The target was a GDSL-type esterase/lipase family protein from Escherichia coli, possibly a single domain of it: MEGGVNDLLTQSSVDDIKRNYIDLLFGIKDKNIVLVKTLPVEEKASKNYNGANQKIDKINEAISQYCNSLPNCSIVDVPNEFKNKDVSNLYMDDGVHLKKDGYIYWTNKIKQHLN

The starting antibody Fv had a heavy chain (HC) and a light chain (LC), each numbered sequentially: VH: QVQLVQSGAEVKKPGSSVKVSCKASGGSFLSYILSWVRQAPGQGLEWMGWITQLLGATNYAQKFQGRVIITADESSNTAYMELNSLKSEDTAVYYCAKYAYLVDWDDDPPLTAALGIWGQGTMVTVSS VL: DIVLTQTPLSLPVSLGDQASISCRSSQSVPENSIFTYLHWYLQKPGQSPKLLIYKISKRESGVPDRFSGSGSGTDFTLKISRVEAEDLGVYFCSQLTGILSVTFGAGTKLELK

The predicted pose of the binder on its target:
Amino acid sequence: MEGGVNDLLTQSSVDDIKRNYIDLLFGIKDKNIVLVKTLPVEEKASKNYNGANQKIDKINEAISQYCNSLPNCSIVDVPNEFKNKDVSNLYMDDGVHLKKDGYIYWTNKIKQHLN
Amino acid sequence: QVQLVQSGAEVKKPGSSVKVSCKASGGSFLSYILSWVRQAPGQGLEWMGWITQLLGATNYAQKFQGRVIITADESSNTAYMELNSLKSEDTAVYYCAKYAYLVDWDDDPPLTAALGIWGQGTMVTVSS
Amino acid sequence: DIVLTQTPLSLPVSLGDQASISCRSSQSVPENSIFTYLHWYLQKPGQSPKLLIYKISKRESGVPDRFSGSGSGTDFTLKISRVEAEDLGVYFCSQLTGILSVTFGAGTKLELK
Repeated sequence: MEGGVNDLLTQSSVDDIKRNYIDLLFGIKDKNIVLVKTLPVEEKASKNYNGANQKIDKINEAISQYCNSLPNCSIVDVPNEFKNKDVSNLYMDDGVHLKKDGYIYWTNKIKQHLN
Repeated sequence: QVQLVQSGAEVKKPGSSVKVSCKASGGSFLSYILSWVRQAPGQGLEWMGWITQLLGATNYAQKFQGRVIITADESSNTAYMELNSLKSEDTAVYYCAKYAYLVDWDDDPPLTAALGIWGQGTMVTVSS
Repeated sequence: DIVLTQTPLSLPVSLGDQASISCRSSQSVPENSIFTYLHWYLQKPGQSPKLLIYKISKRESGVPDRFSGSGSGTDFTLKISRVEAEDLGVYFCSQLTGILSVTFGAGTKLELK
């Protein structure tokens, strides 16, 4: 078997991108629908991420269009907050998962919206 | 990589309640959307509801509205399903399952969701 | 509510046979919804269900290419080109509705003659 453990880790990274990286959250709060946009990746963390944020923008546009079609929907746009912040210290080395401080920032922005 | 491990089998009397646990390992539990699905012996699958703790939100199937309570505890990475006023027809295997977002970058929209990761199931027997 | 009707409910086969399982939805699957899609699950004996086919025709990771899904509107089909022993079990179609609500078909048991 070529690669062994390294091949398995590469496979897991792709599966993480497909299954766990894109965290689209739905909720019903006081009969209003709440959608949480998917965070960008740190593209410099891997050559495999080149262009990933353009694709993530496409997903977030689809989320926005879906929410606009609903009578009682609001969007939590944490990615827009990331555009104006140095986020290099918020991501783990894989450029996908958040460090503790990044996770706290992200959840606080969501909680602020829910108030 | 994400695993869901459920509590053990239970035997209950009619009129009582059961609370089944589902402990997650791996990933970011707070952001999960966890569903509960049951299967009576020899029968099909029946969706009961879901929770996301981060948004403080639940959604219950109409059949179970008023009898089911789904909760989660971030400190223990555990979700719970409580079913009240048990009847013999509530005898079933109860599964927790996590929604997975499935991406095909060539699609428009490139995203869907399915129940991608399932716990091992918890048998609940309701007998008089 | 949406009802998914699977046929047949029991499908006896010999190994190597082609198998075909139908799922009919009581309502057309809407276009332009990121969550209104039909999926297929396999539950092998003594196991939890596992996702097999998503978005009508797309195979989950690790699913052999002998499995194929097709359909549109209200009529959907899962085919197995050559049944193997590991394919035996109960097949469920499912449809997401509303905000991640799920409806399942009653299941089709694929079993040896």

No affinity was measured, and every structure and outcome described here was a computed prediction.

The first candidate carried LC G98P in CDR-L3, where the glycine had made no steady contact with the target. It ranked far better than the starting design and became the current lead. The proline only grazed target F26, I33, Y66 and L70, while HC L111 gained packing on target I63, and HC L30 and LC I99 left target Y103 and F26, respectively. Such light contact suggested that proline helped mainly by stiffening the loop.

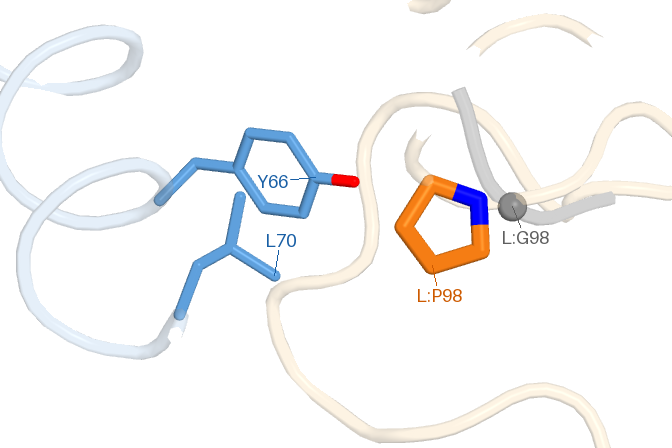
LC G98P beside target Y66 and L70, with the old side chain gray, the new one orange and target residues blue. Only one of the repeated predictions is pictured each time, with dashes for its possible hydrogen bonds; the text goes by what most predictions agree on, which may be fewer bonds.

LC I34L altered a CDR-L1 residue that packed on target Y66. The modelled interface deteriorated, and the mutation was dropped. Leucine still met Y66, but HC Y101 lost its backbone hydrogen bond with target I22 and its packing on I63, and HC I33 left target L24. These losses may have outweighed gains elsewhere, including a backbone hydrogen bond from LC P98 to target Y66.

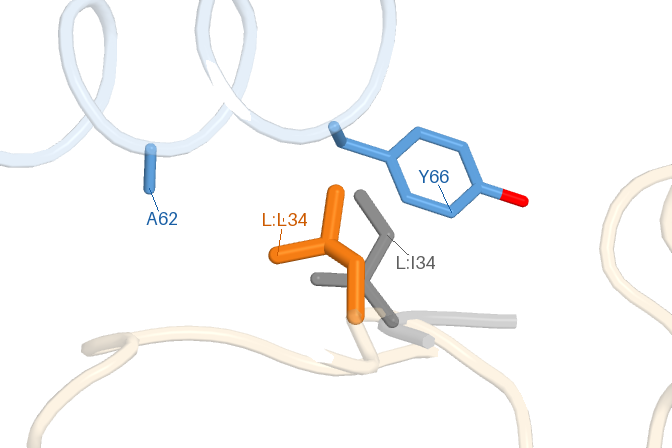
LC I34L with target A62 and Y66.

The next candidate paired HC T52S with HC Y101A. In CDR-H2, the threonine had hydrogen-bonded to the backbone of target F26; in CDR-H3, the tyrosine had packed on target I22, L24 and I63 and shared a backbone hydrogen bond with I22. The pair ranked better and entered the current lead. Serine preserved the bond to F26, alanine kept only the packing on I22, and HC L30 and W50 gained contact with target Y103 and G27, respectively. Smaller side chains may have let the loops settle, although neither mutation could be credited alone.

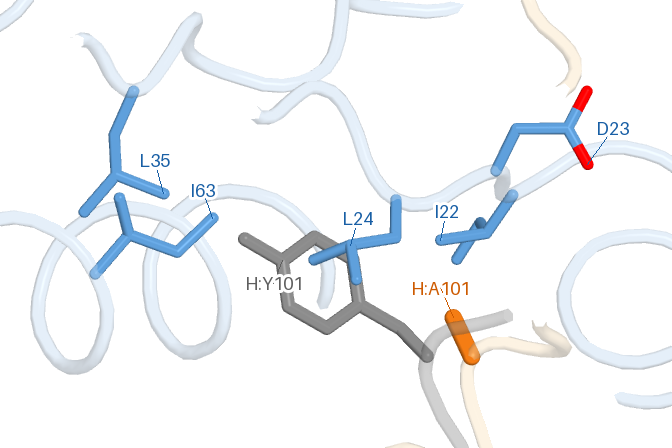
HC Y101A with target I22, D23, L24, L35 and I63.

LC I34L was then tried on this new background, where the isoleucine still lay against target Y66. This time it was predicted to be neutral and was not retained. Leucine kept that contact, while HC P110 and L111 picked up target K58 and I63, respectively. The effect of this conservative exchange apparently depended on its surroundings.

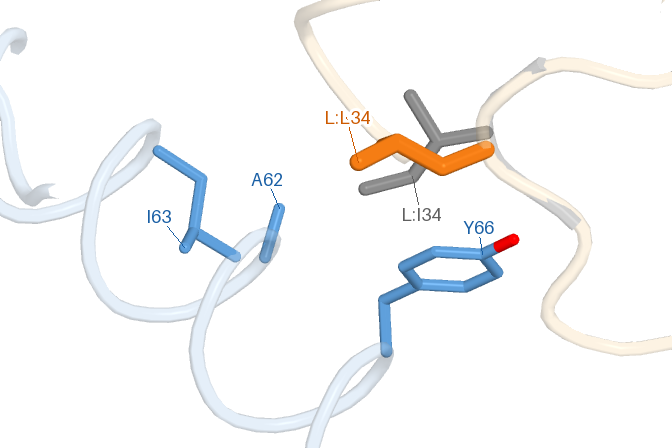
LC I34L with target A62, I63 and Y66.

HC S28N, S52A, N59R and P109S were introduced together. HC S28 and S52 had hydrogen-bonded to target Y103 and the F26 backbone, respectively, whereas HC N59 had brushed target I28 and HC P109 target A62. The candidate ranked far worse. Asparagine maintained the bond to Y103 and arginine stayed peripheral, but alanine could not bond to F26 and the new serine had no steady contact. HC L30 and L55 also lost packing on target Y103 and V36. Removal of the hydroxyl at HC 52 was one plausible cause.

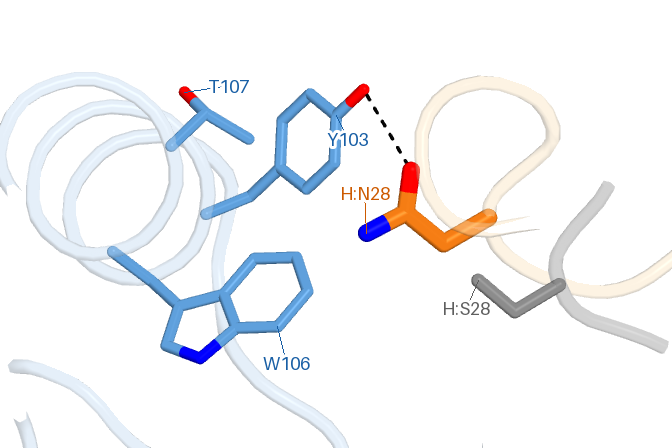
HC S28N with target Y103, W106 and T107.

Another candidate combined HC Y99M, A100I and L102Y, at CDR-H3 positions lacking steady target contacts, with LC I34L, at the residue resting on target Y66. The modelled interface improved, and all four passed into the current lead. LC L34 now reached target A62 and I63 as well as Y66. HC M99 skimmed target L24, while HC I100 and Y102 stayed clear of the target. Since LC I34L alone had not helped, the HC mutations probably contributed, perhaps by reshaping CDR-H3.

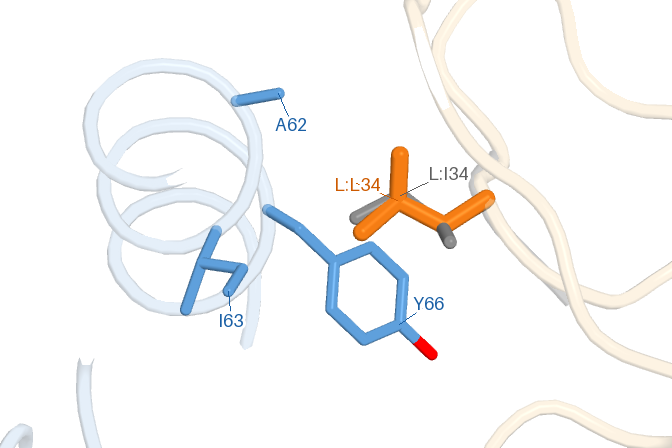
LC I34L, in the combined candidate, with target A62, I63 and Y66.

LC S101A replaced a CDR-L3 serine that had no stable contact with the target. The ranking was essentially unchanged, and the current lead stood. Alanine made no contact either, consistent with a position outside the interface.

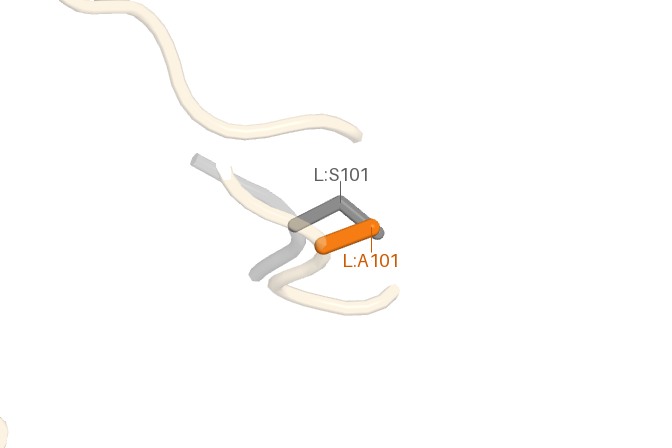
LC S101A, with no target residue near enough to be drawn.

HC A57P and LC F35L changed an alanine lying on target G27 and I28 and a phenylalanine packed against target L24, F26 and Y66. Together they were predicted to be deleterious. Proline retained only I28, and leucine only Y66. Leucine was probably too small to span the hydrophobic patch that the ring had covered, though the proline may have shared the blame.

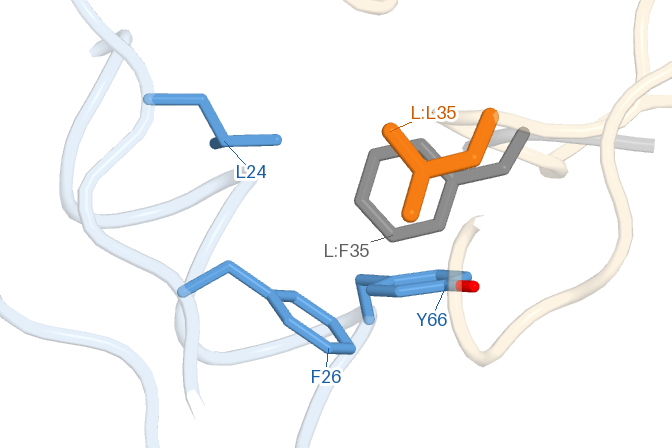
LC F35L with target L24, F26 and Y66.

HC S31M was accompanied by HC V103W. The CDR-H1 serine had packed on and hydrogen-bonded to target D23, and the CDR-H3 valine had packed on target K18 and I59. This candidate ranked far below the current lead. Methionine turned to target L25 and W106, abandoning D23, while tryptophan held I59 but lost K18. The added hydrophobic bulk seemingly did not make up for a lost polar anchor.

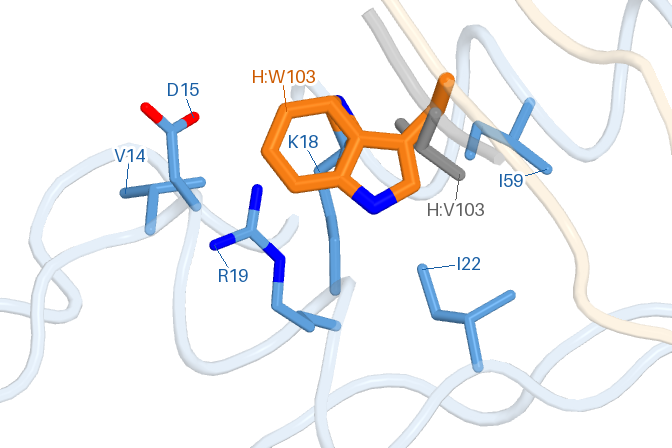
HC V103W with target V14, D15, K18, R19, I22 and I59.

A further candidate carried HC L30F, L55F and V103A with LC L34Q. On the target, HC L30 had touched Y103; HC L55, F26, G27, V36 and L114; HC V103, K18 and I59; and LC L34, A62, I63 and Y66. The modelled interface deteriorated sharply. HC F55 kept its partners and added target V34, but HC F30 shifted to target M1, HC A103 to packing and a backbone bond with target N20, and LC Q34 to a hydrogen bond with target Q65. LC F35 also lost target F26. The new polar contacts appeared a poor exchange for packing on the helices.

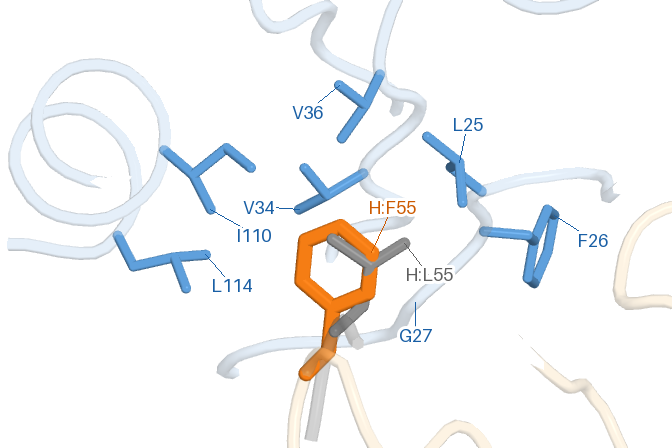
HC L55F with target L25, F26, G27, V34, V36, I110 and L114.

HC S52N changed only the serine bonded to the backbone of target F26. It ranked worse. Asparagine lost that bond and merely brushed target L25 and F26, and LC L100 left target L24. Polarity alone was thus not enough; the site seemed to need the short reach of a serine or threonine hydroxyl.

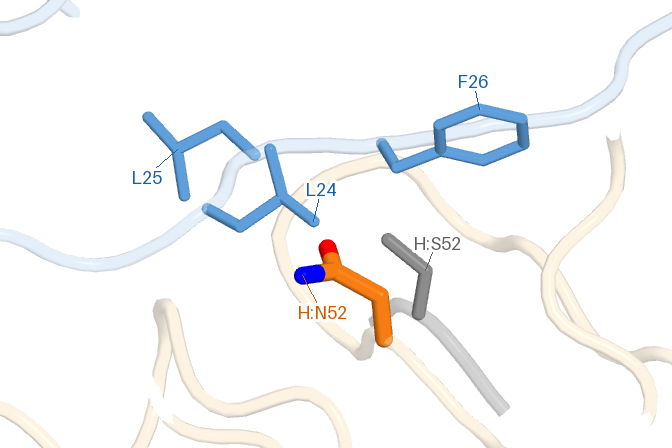
HC S52N with target L24, L25 and F26.

HC M99G and P110A were combined with LC F35E and I99L. HC M99 had grazed target L24, and HC P110 had packed on target I59 and A62; LC F35 had covered target L24, F26 and Y66, and LC I99 target I28 and I33. The set was predicted to be strongly deleterious. The pose shifted, glutamate barely reached Y66, and the other new residues had no steady contacts. LC P98 lost its backbone bond to target Y66. A charge at a hydrophobic patch and a more flexible CDR-H3 were both likely liabilities.

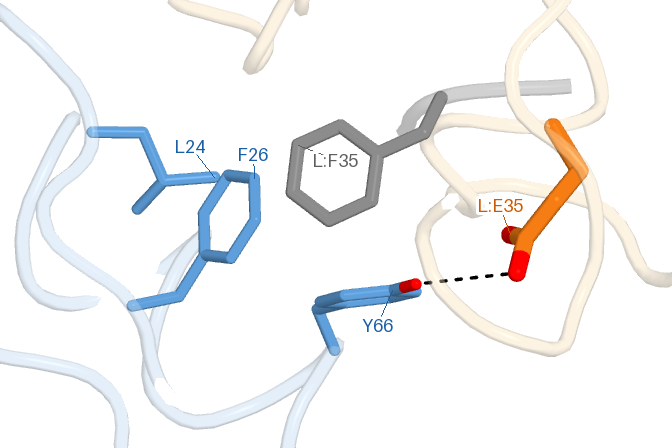
LC F35E with target L24, F26 and Y66.

HC M99L exchanged the methionine that lightly touched target L24. The candidate ranked level with the current lead and was not adopted. Leucine packed properly on L24, but HC I33 lost its own contact with that residue, so the two effects may have cancelled.

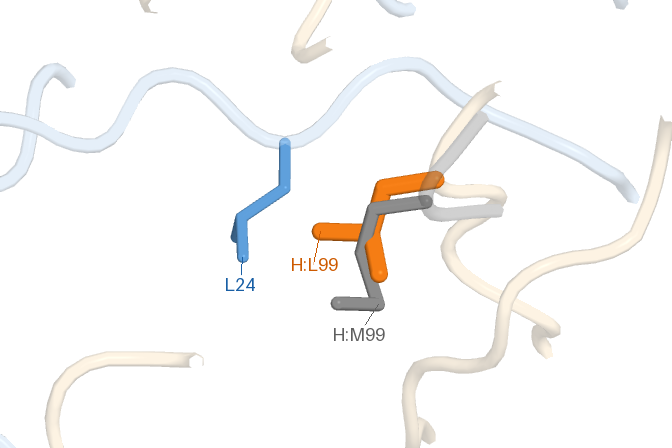
HC M99L with target L24.

HC S52Y and A113P replaced the serine bonded to the target F26 backbone and a CDR-H3 alanine at the fringe of target L24. The ranking fell steeply. No reliable binding pose emerged, so new contacts could not be assigned. Tyrosine may have been too large for the serine's site, or proline may have distorted CDR-H3.

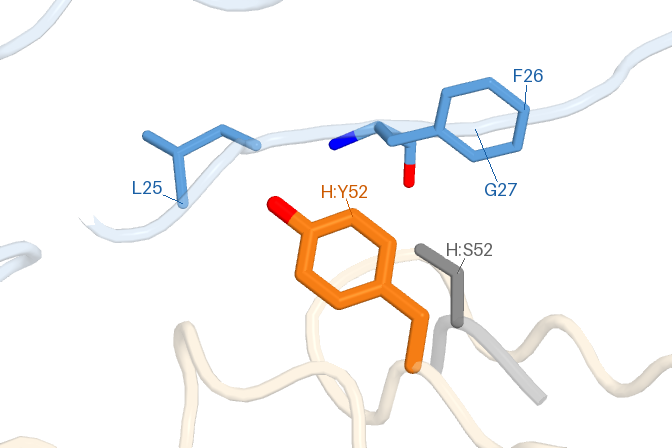
HC S52Y with target L25, F26 and G27.

HC S52T, L54F and L111R were tried with LC F35L. HC S52 had bonded to the target F26 backbone, HC L54 had packed on target L25, W106 and I110, HC L111 on target I59, and LC F35 on target L24, F26 and Y66. The candidate ranked far worse, and its placement on the target was too uncertain to interpret. Threonine had formed the F26 bond earlier, so suspicion fell more on the mutations that changed the size or charge of hydrophobic contacts.

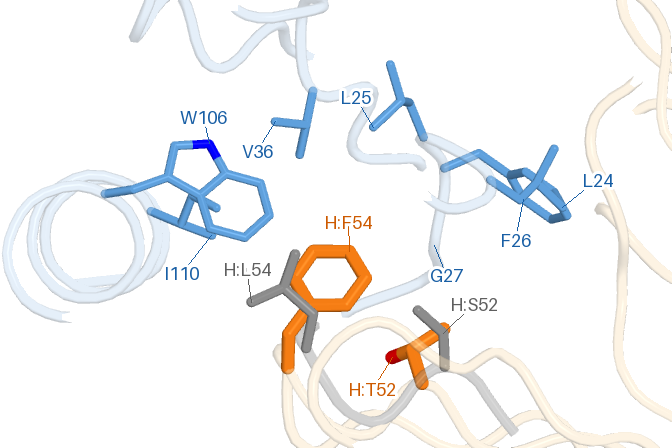
HC L54F and S52T with target L24, L25, F26, G27, V36, W106 and I110.

HC Y32K replaced a CDR-H1 tyrosine that only just touched target D23. The modelled interface deteriorated markedly. Lysine formed a salt bridge with D23 and packed on target L25, but HC S31 lost its hydrogen bond to D23 and LC L100 left target L24. Because HC K98 already paired with D23 in the current lead, a second lysine may have disrupted that arrangement rather than reinforced it.

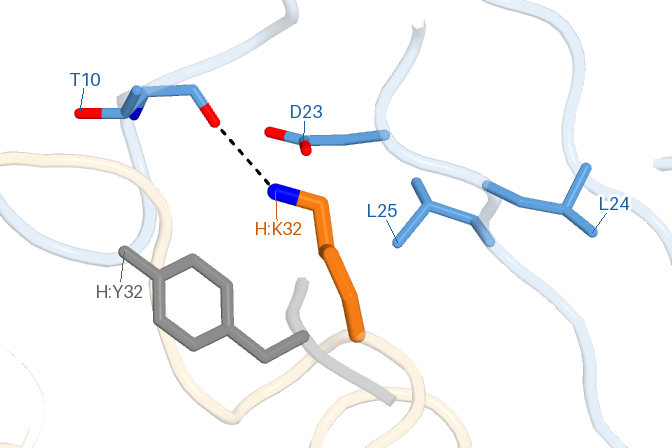
HC Y32K with target T10, D23, L24 and L25.

The best design therefore carried HC T52S, Y99M, A100I, Y101A and L102Y with LC I34L and G98P. It ranked far better than the start, and its interface was predicted with moderate confidence. Its sequence was: VH: QVQLVQSGAEVKKPGSSVKVSCKASGGSFLSYILSWVRQAPGQGLEWMGWISQLLGATNYAQKFQGRVIITADESSNTAYMELNSLKSEDTAVYYCAKMIAYVDWDDDPPLTAALGIWGQGTMVTVSS VL: DIVLTQTPLSLPVSLGDQASISCRSSQSVPENSLFTYLHWYLQKPGQSPKLLIYKISKRESGVPDRFSGSGSGTDFTLKISRVEAEDLGVYFCSQLTPILSVTFGAGTKLELK

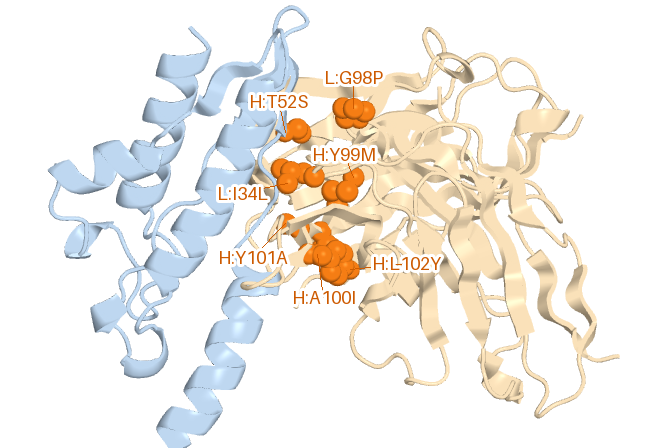
The final complex, with the target pale blue, the binder pale orange and side chains that differ from the start as orange spheres.

Overall, the predictions favored a largely hydrophobic binder surface centered on target L24 to I28. HC I33 and W50 and LC F35 and L100 enclosed target F26, with an aromatic ring apparently preferred at LC 35. Aliphatic residues covered the flanks: HC L54 and L55 reached target W106, I110 and L114, LC I99 met target I28 and I33, and LC L34 lay on target A62, I63 and Y66. HC V103, W105, P110 and L111 gathered around target I59.

The favored polar contacts were few and precise: a small hydroxyl side chain at HC 52 for the target F26 backbone, and HC S31 and K98 for target D23. Proline was preferred at LC 98, and alanine sufficed at HC 101. The predictions argued against losing the HC 52 hydroxyl or adding a lysine at HC 32 and, less certainly because the mutations came in groups, against extra bulk at HC 31 and 103 or polar and charged residues on the hydrophobic patches.